The target is a bacterial 7,8-dihydroneopterin aldolase.

Target sequence (residues cited without a prefix): MTKARRLGARPAEAQDEILIQGIRIPCALGVTATERKMRRPVLVDLELGLDLERAGITDRLSDTVDYGAVYQVVEEVANQRDYRLVESLCEEIIEAIFDAFPVDEIQITARKFAPLAGSVEHTGVRLRRYRSV

Starting antibody Fv (heavy chain H: and light chain L:, each numbered sequentially): VH: DVQLQESGPSLVKPSQTLSLTCSVTGDLISNNNWSWIRKFPGNRLEYMGFVNNDEELLYNPSLKSRISITRDTSKNQYYLDLNSVTTEDTATYYCANRRTQYWGQGTLVTVSA VL: DIVLTQSPATLSVTPGNSVSLSCRASQSSNIIIHWYQQKSHESPRLLIKYHRKLESGIPSRFSGSGSGTDFTLSINSVETEDFGMYFCQQSNVYNSTFGGGTKLEIK

The predicted pose of the binder on its target:
């Protein structure tokens, strides 16, 4: 099993991407128990890098990635446990997507609304990972 | 290494409540969401439901009025209560984590007069 | 509810031969399939997650494929330890369900 890796040097070439944006995931997320009990939606955007040329030619779902299936994987990961850190949720999502789909690169952006955080309206992370060779 | 073990009665009379305990070692139960699955005679598997840390949950709709899954973090255990059992509830009961990666050994519960 | 139909119900094979086990879904509502093995007197064991990814520790002779409504578990060169029941599962967040199983037995 190949784990996702952080790339020290980025690939030089552009790659086709599937965009899945605005995923709303109600999950228990936060450092404190009170924060986790609120179960506010986490907003997730995914950019999945893979070669889409064949799917564009064949018009077959089997030649691309079913974004509904991606959503089901994200839901499965989000419902497996509580998360303290959004980084941890994102790492688990990335690993699961690499395990489930033939994508080469994943960028995830996850945001948590923090309405009581003084002068901060929301916080989040953006991670980028490449499939290990 | 996470281990799960079911315990409880092996014989329950119709109309009573079937109560089982799952004991978890090698990890804290707060680190997962936990489920119950059963296998009927004839090898049919049924996912019964899972519970999170807030005891909020998704139960199999066919069991909704009869099933309760609860947890006790101080004992590192979680529980199944299935009310008003009939002989059709005779099965081997398994505990497992939400993603069914870790399974208990299973315990046969027979519902018989 | 999503019904998973596994075929054949029983598959007799001589060790060394290869087999394929089928799991078909009643609808293709963006489902994800996992595969389990259950040997006699043992608990189910996750073999393949996300229809294609081998779980850690599972021999490479096992593989999964498929999409939409049709999924296949393949075993290249069946070994005597592989005999037992095989189940597919879809894990829709509302109502996870299992297929009826395929019994793999020695011919």
């Amino acid at each position: 099993m190949t784990k996702a890796r952080r790339l020290g040097a980025r690939p030089a070439e552009a790659q086709d991407e599937i965009l899945i944006q605005g995923i709303r995931i109600p999950c228990a997320l936060g450092v404190t128990a009170t924060e986790r009990k609120m179960r506010r939606p986490v907003l997730v955007d995914l950019e999945l890098g893979l070669d889409l040329e064949r799917a564009g030619i064949t018009d077959r779902l089997s030649d691309t990635v079913d974004y509904g299936a991606v959503y089901q994987v994200v839901e499965e990961v989000a419902n497996q446990r509580d998360y303290r850190l959004v980084e941890s949720l994102c790492e688990e999502i990335i690993e699961a997507i690499f395990d489930a789909f033939p994508v080469d690169e994943i960028q995830i952006t996850a945001r948590k609304f923090a309405p009581l955080a003084g002068s901060v309206e929301h916080t989040g992370v953006r991670l980028r990972r490449y499939r290990s060779v | 290494d996470v281990q799960l073990q079911e315990s409880g009665p092996s014989l329950v009379k119709p109309s009573q409540t079937l109560s089982l305990t799952c004991s978890v070692t090698g990890d804290l139960i707060s680190n997962n969401n936990w489920s119950w699955i059963r296998k009927f005679p004839g090898n049919r598997l049924e996912y019964m439901g899972f519970v999170n840390n807030d005891e909020e949950l998704l139960y199999n709709p066919s069991l909704k009025s009869r099933i309760s899954i609860t947890r006790d973090t101080s004992k590192n255990q979680y529980y199944l209560d299935l009310n008003s059992v009939t002989t059709e509830d005779t099965a081997t009961y398994y505990c497992a984590n939400r993603r069914t990666q870790y399974w208990g050994q299973g315990t046969l519960v027979t519902v018989s007069a | 509810d999503i019904v998973l139909t596994q075929s054949p119900a029983t598959l007799s094979v001589t060790p060394g031969n290869s087999v394929s086990l089928s799991c078909r879904a009643s609808q293709s509502s963006n489902i994800i399939i996992h595969w389990y093995q259950q040997k006699s007197h043992e608990s189910p064991r996750l073999l393949i997650k996300y229809h294609r990814k081998l779980e850690s520790g599972i021999p490479s002779r096992f593989s999964g494929s498929g999409s939409g409504t049709d999924f296949t578990l393949s075993i290249n060169s069946v070994e005597t330890e592989d005999f037992g029941m095989y189940f597919c599962q879809q894990s829709n967040v509302y109502n996870s369900t299992f297929g009826g199983g395929t019994k793999l037995e020695i011919k």

All structures and outcomes here come from prediction rather than measurement, and real binding may differ.

The first design, L:V93->N, is predicted to bind about as well as the start. In CDR-L3, the valine only grazes target residues Q72, E75 and N79, whereas asparagine rests against E75 and hydrogen bonds to it. The new bond may only repay the cost of taking water away from polar groups. The start remains the incumbent.

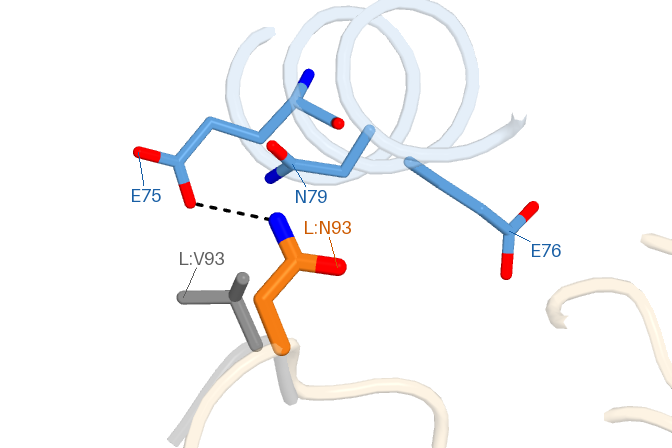
L:V93->N near E75, E76 and N79, with the old side chain in gray, the new one in orange and target residues in blue. Only one of the repeated predictions is pictured each time, with dashes for its possible hydrogen bonds; the description keeps to bonds found in a majority of the models.

H:N33->T comes out far behind in the prediction. This CDR-H1 asparagine hydrogen bonds to the backbone of N79 and lies against Q80, with which it also shares a main-chain hydrogen bond. With threonine, the antibody cannot be placed reliably. A shorter, beta-branched side chain may fail to reach N79 or may distort the loop.

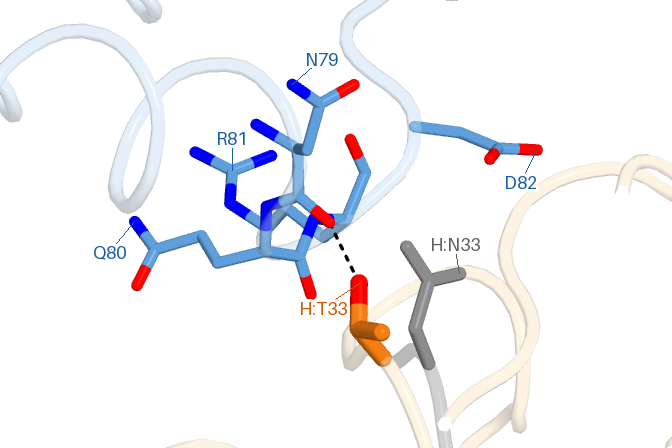
H:N33->T with target residues N79, Q80, R81 and D82.

L:N30->H leaves predicted binding essentially unchanged. The CDR-L1 asparagine sits against G68; histidine keeps that contact and adds packing and hydrogen bonding with D66. The added contacts bring no evident benefit, and the substitution is not kept.

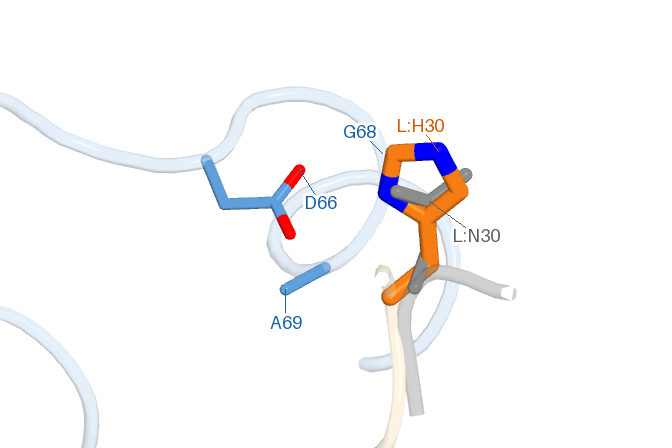
L:N30->H beside target residues D66, G68 and A69.

Combining H:N52->Y, L:I32->W and L:Y50->L gives a far poorer predicted binder. In the incumbent, H:N52 in CDR-H2 hardly reaches R39, L:I32 in CDR-L1 meets A69 and V73, and L:Y50 in CDR-L2 covers V73, A96, D99 and A100. The variant has no dependable binding geometry. Crowding by the new rings and loss of the tyrosine's broad face are both plausible causes, but cannot be separated.

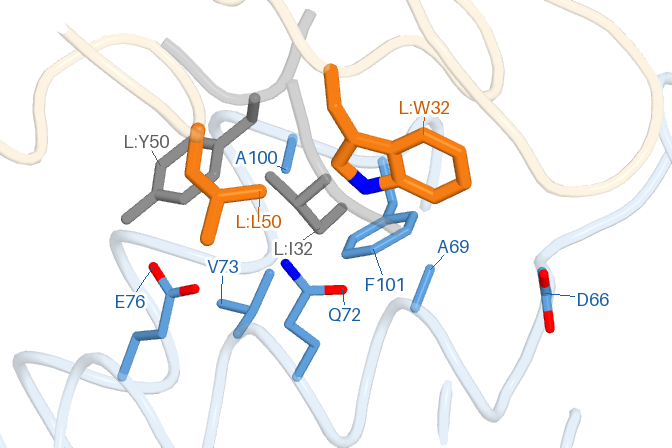
L:Y50->L and L:I32->W, with target residues including A69, V73 and A100.

L:Y50->I, L:K53->G and L:V93->T together are predicted to weaken binding greatly. Along with the tyrosine ring, CDR-L2 gives up a lysine that touches M1 and forms a salt bridge with D99, and no convincing complex emerges. Since L:V93 tolerates asparagine, the CDR-L2 substitutions are the likelier causes, though neither is isolated.

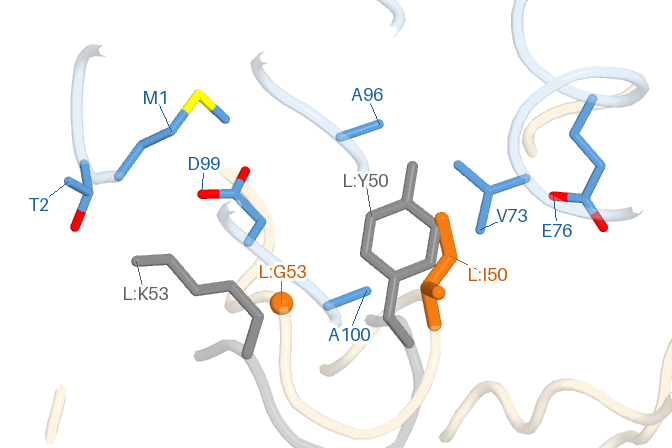
L:Y50->I and L:K53->G, with target residues including M1, V73, D99 and A100.

With L:S91->Y, the prediction stays about level. The CDR-L3 serine's hydrogen bond to E76 gives way to ring packing on the same residue, while L:N30 picks up contact and a hydrogen bond with D66. This looks like an even trade, and the incumbent stands.

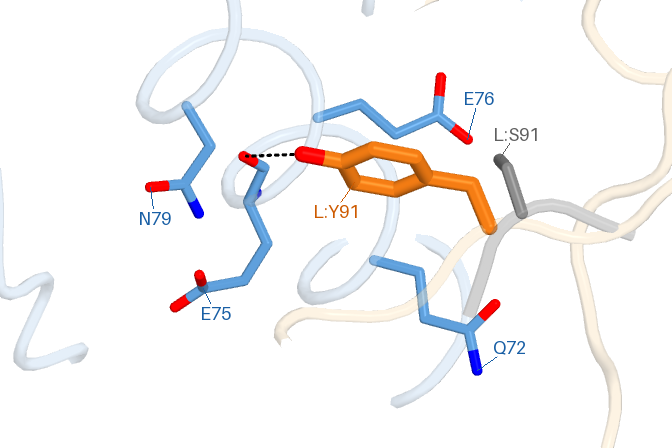
L:S91->Y among target residues Q72, E75, E76 and N79.

H:N33->Y comes out ahead in the prediction and becomes the incumbent. Tyrosine loses the hydrogen bond to the N79 backbone but preserves the main-chain bond with Q80. It lies along N79, Q80 and R81 and hydrogen bonds to D82 and the backbone of R81. Set beside threonine, it suggests that this stretch of the target rewards reach and a flat surface with a polar tip.

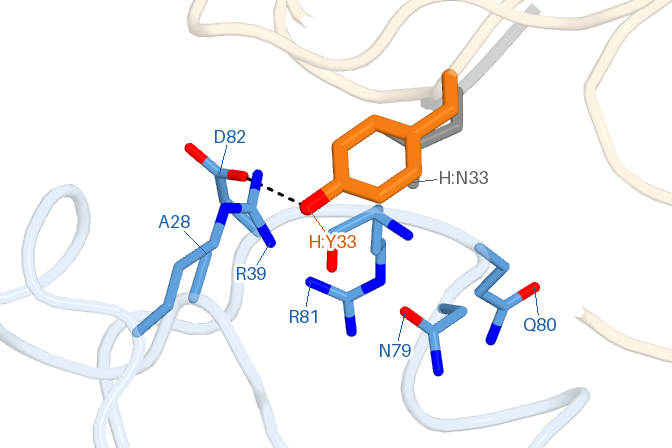
H:N33->Y with target residues including N79, Q80, R81 and D82.

On this background, L:V93->H makes little difference to predicted binding. Valine now rests against E75, and histidine does the same while adding a hydrogen bond. As with asparagine, bonding to E75 seems to earn nothing, so valine stays.

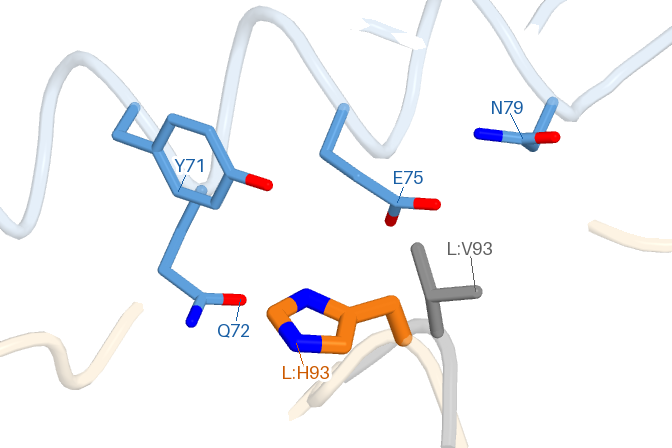
L:V93->H near target residues Y71, Q72, E75 and N79.

The design carrying L:K49->T is a poorer predicted binder. This framework lysine forms a salt bridge with D99, while the short, neutral threonine makes no lasting contact. L:Y50 also leaves D99, and H:R99 loses its salt bridge with E76. A new hydrogen bond from L:R52 to the F101 backbone apparently cannot make up for the lost charge pairing.

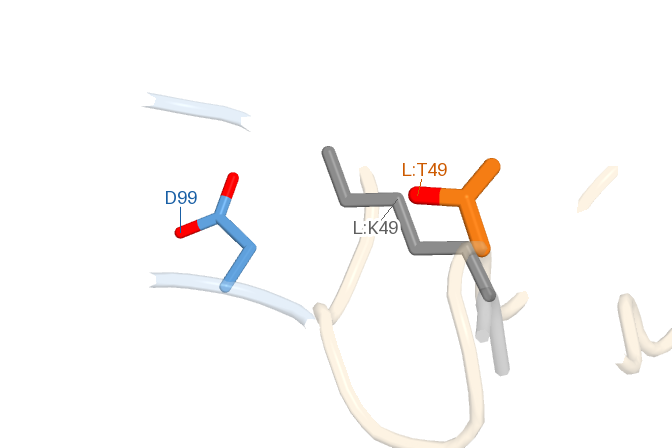
L:K49->T and target residue D99.

H:N32->Q, H:R99->K and L:S29->A, made together, fall behind the incumbent in the prediction. The CDR-H1 and CDR-L1 positions only skim the target before and after. In CDR-H3, lysine still leans on Q80 but lacks arginine's hydrogen bond to it and the salt bridge with E76. Elsewhere, H:Y33 loses its bond to R81 and L:K49 its pairing with D99. Removing the guanidinium group is a plausible cause, but is not tested alone.

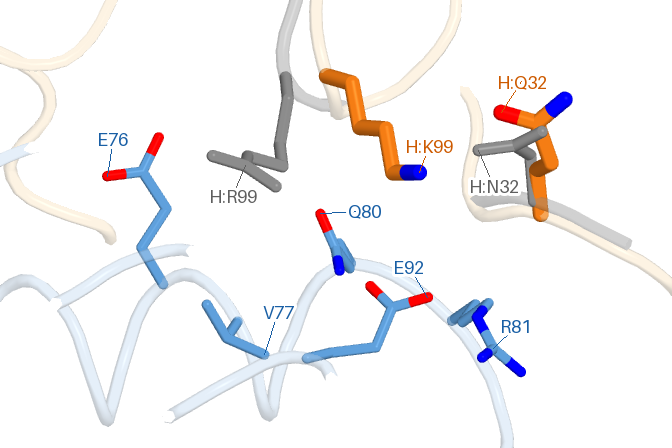
H:R99->K and H:N32->Q, with target residues including E76, Q80 and R81.

H:N52->R, L:I32->L and L:R52->Q together are predicted to strengthen binding, and all are carried forward. H:R52 reaches farther than asparagine, hydrogen bonding to N79 and lying against R39 despite their like charges. L:L32 keeps contact with A69 but not V73. In CDR-L2, L:Q52 exchanges packing on A100 for a hydrogen bond to the D99 backbone.

The surroundings also rearrange. H:R98 takes over the E76 salt bridge from H:R99, the L:N92 backbone bonds to E76 as L:H34 lets go, L:N30 bonds to the A69 backbone, and H:D54 leaves K37. No single substitution can be credited from this design.

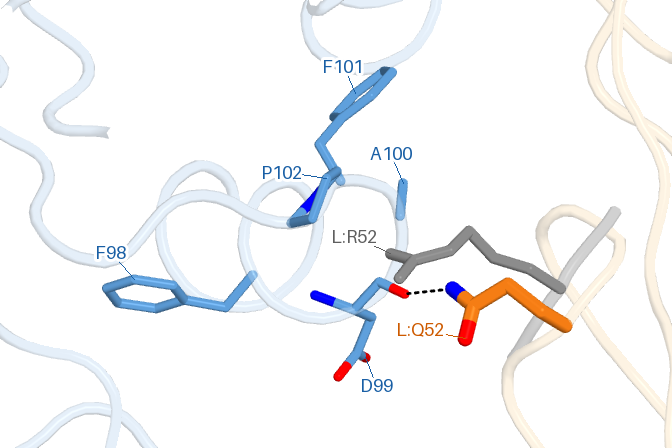
L:R52->Q beside target residues F98 through P102.

L:K53->Q puts the design far behind the new incumbent in the prediction. Lysine lies against D99 and forms a salt bridge with it; glutamine holds no stable contact, and the antibody shifts on the target. This isolated change suggests that positive charge here helps anchor the complex, and that polarity alone is not enough.

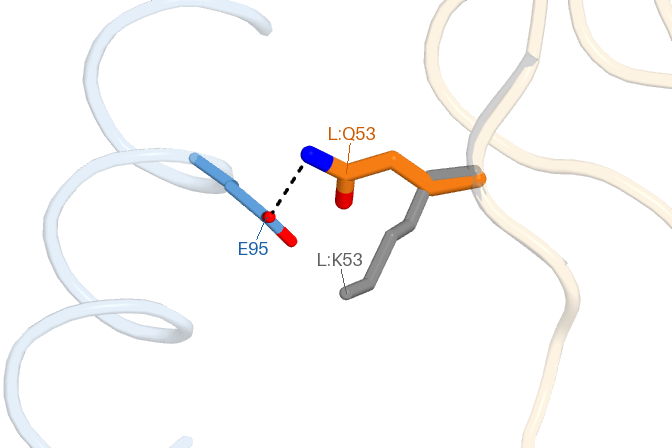
L:K53->Q near target residue E95, with the old binder superimposed on the new pose.

The combination of L:S29->N, L:N92->D and L:Y94->N roughly ties with the incumbent in the prediction and is not kept. L:N29 and L:N94 lose what were only glancing contacts with D66 and E75. E76 loses its bonds to the CDR-L3 backbone and its salt bridge with H:R98. New hydrogen bonds from L:S91 to E76 and from the L:V93 backbone to N79 may compensate.

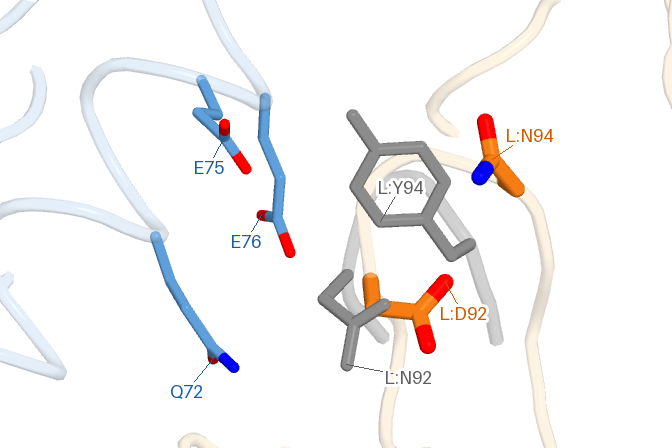
L:N92->D and L:Y94->N with target residues Q72, E75 and E76.

L:Y94->S alone has no appreciable effect on predicted binding. The tyrosine just brushes E75, and serine has no persistent contact. The salt bridge from H:R98 to E76 disappears, as do hydrogen bonds from L:N30 to A69 and L:V93 to E76, which suggests that these are dispensable. The incumbent is retained.

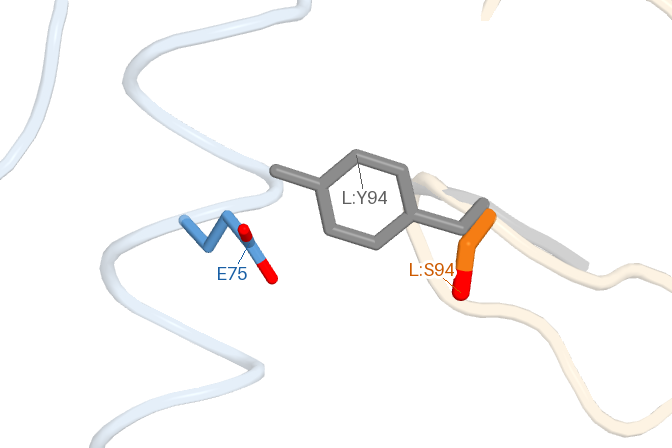
L:Y94->S and target residue E75.

L:Y50->H yields a much poorer predicted binder. Tyrosine covers D99 and A100, whereas the smaller, more polar histidine keeps A100 and hydrogen bonds to E76. L:K49 and L:Q52 both lose their hold on D99, and L:N30 its bond to A69. New contacts from L:L32 to Q72 and V73 and from L:S91 to E76 do not rescue it. The tyrosine probably helps seat its neighbors around D99.

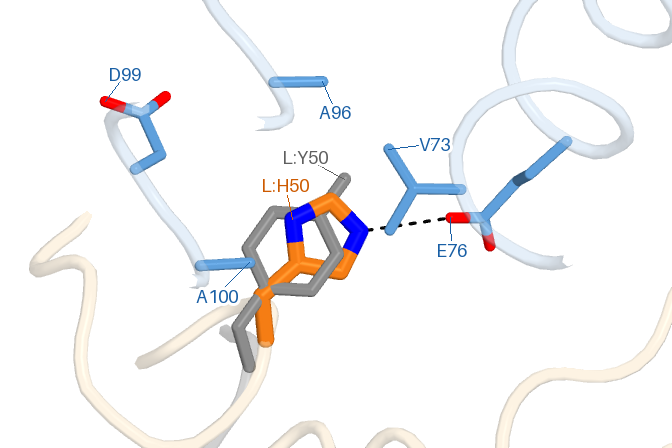
L:Y50->H among target residues V73, E76, A96, D99 and A100.

Predicted binding holds steady with H:N32->S. Both side chains stay at the fringe of Q80 and R81, which likely explains the indifference. L:V93 gains contact with E76, but the incumbent is unchanged.

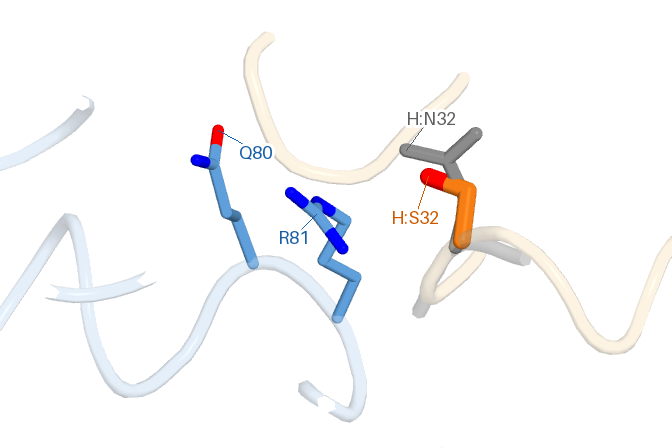
H:N32->S near target residues Q80 and R81.

L:Q52->R, which restores the starting residue, comes out about even in the prediction and is not adopted. In place of glutamine's bond to the D99 backbone, arginine bonds to the backbones of A100 and F101 and lies against F101 and P102, close to the like charge of R131. The earlier joint gain therefore probably owes more to H:N52->R, L:I32->L or both.

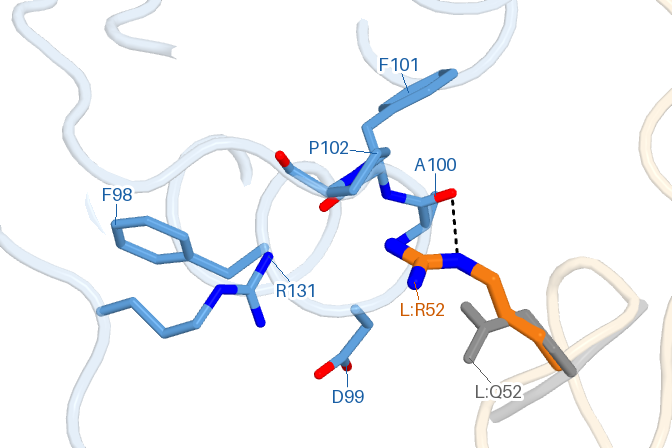
L:Q52->R with target residues F98 through P102 and R131.

The best design overall carries H:N33->Y, H:N52->R, L:I32->L and L:R52->Q. It is a far better predicted binder than the start, with a confidently modelled interface.

Final sequence: VH: DVQLQESGPSLVKPSQTLSLTCSVTGDLISNNYWSWIRKFPGNRLEYMGFVRNDEELLYNPSLKSRISITRDTSKNQYYLDLNSVTTEDTATYYCANRRTQYWGQGTLVTVSA VL: DIVLTQSPATLSVTPGNSVSLSCRASQSSNILIHWYQQKSHESPRLLIKYHQKLESGIPSRFSGSGSGTDFTLSINSVETEDFGMYFCQQSNVYNSTFGGGTKLEIK

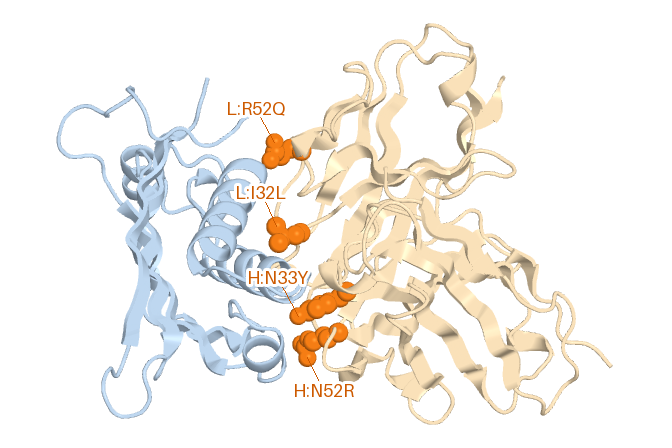
The whole final complex, with the target in pale blue, the binder in pale orange and side chains that differ from the start as orange spheres.

The predictions favor a binder that grips both the N79 to D82 stretch and the patch around D99 and A100. The former suits the long, flat, hydroxyl-tipped H:Y33, supported by H:N53 at D82, H:R52 at N79, and H:R98 and H:R99 at Q80. The latter calls for positive charge at L:K49 and L:K53, with the aromatic ring of L:Y50 alongside. H:R52 and the aliphatic L:L32 are best kept together, since their effects are not separated.

L:N30, L:Q52, L:S91, L:V93, L:Y94 and H:N32 each tolerate the single substitutions tried. Extra hydrogen bonds to D66 or E75 bring no predicted gain, and E76 can change partners at little cost. The changes to avoid are threonine in place of H:Y33, neutral replacements for the lysines at D99, and smaller side chains in place of L:Y50. Tryptophan in place of L:L32 and lysine in place of H:R99 also deserve caution, though the evidence against them comes only from combined substitutions.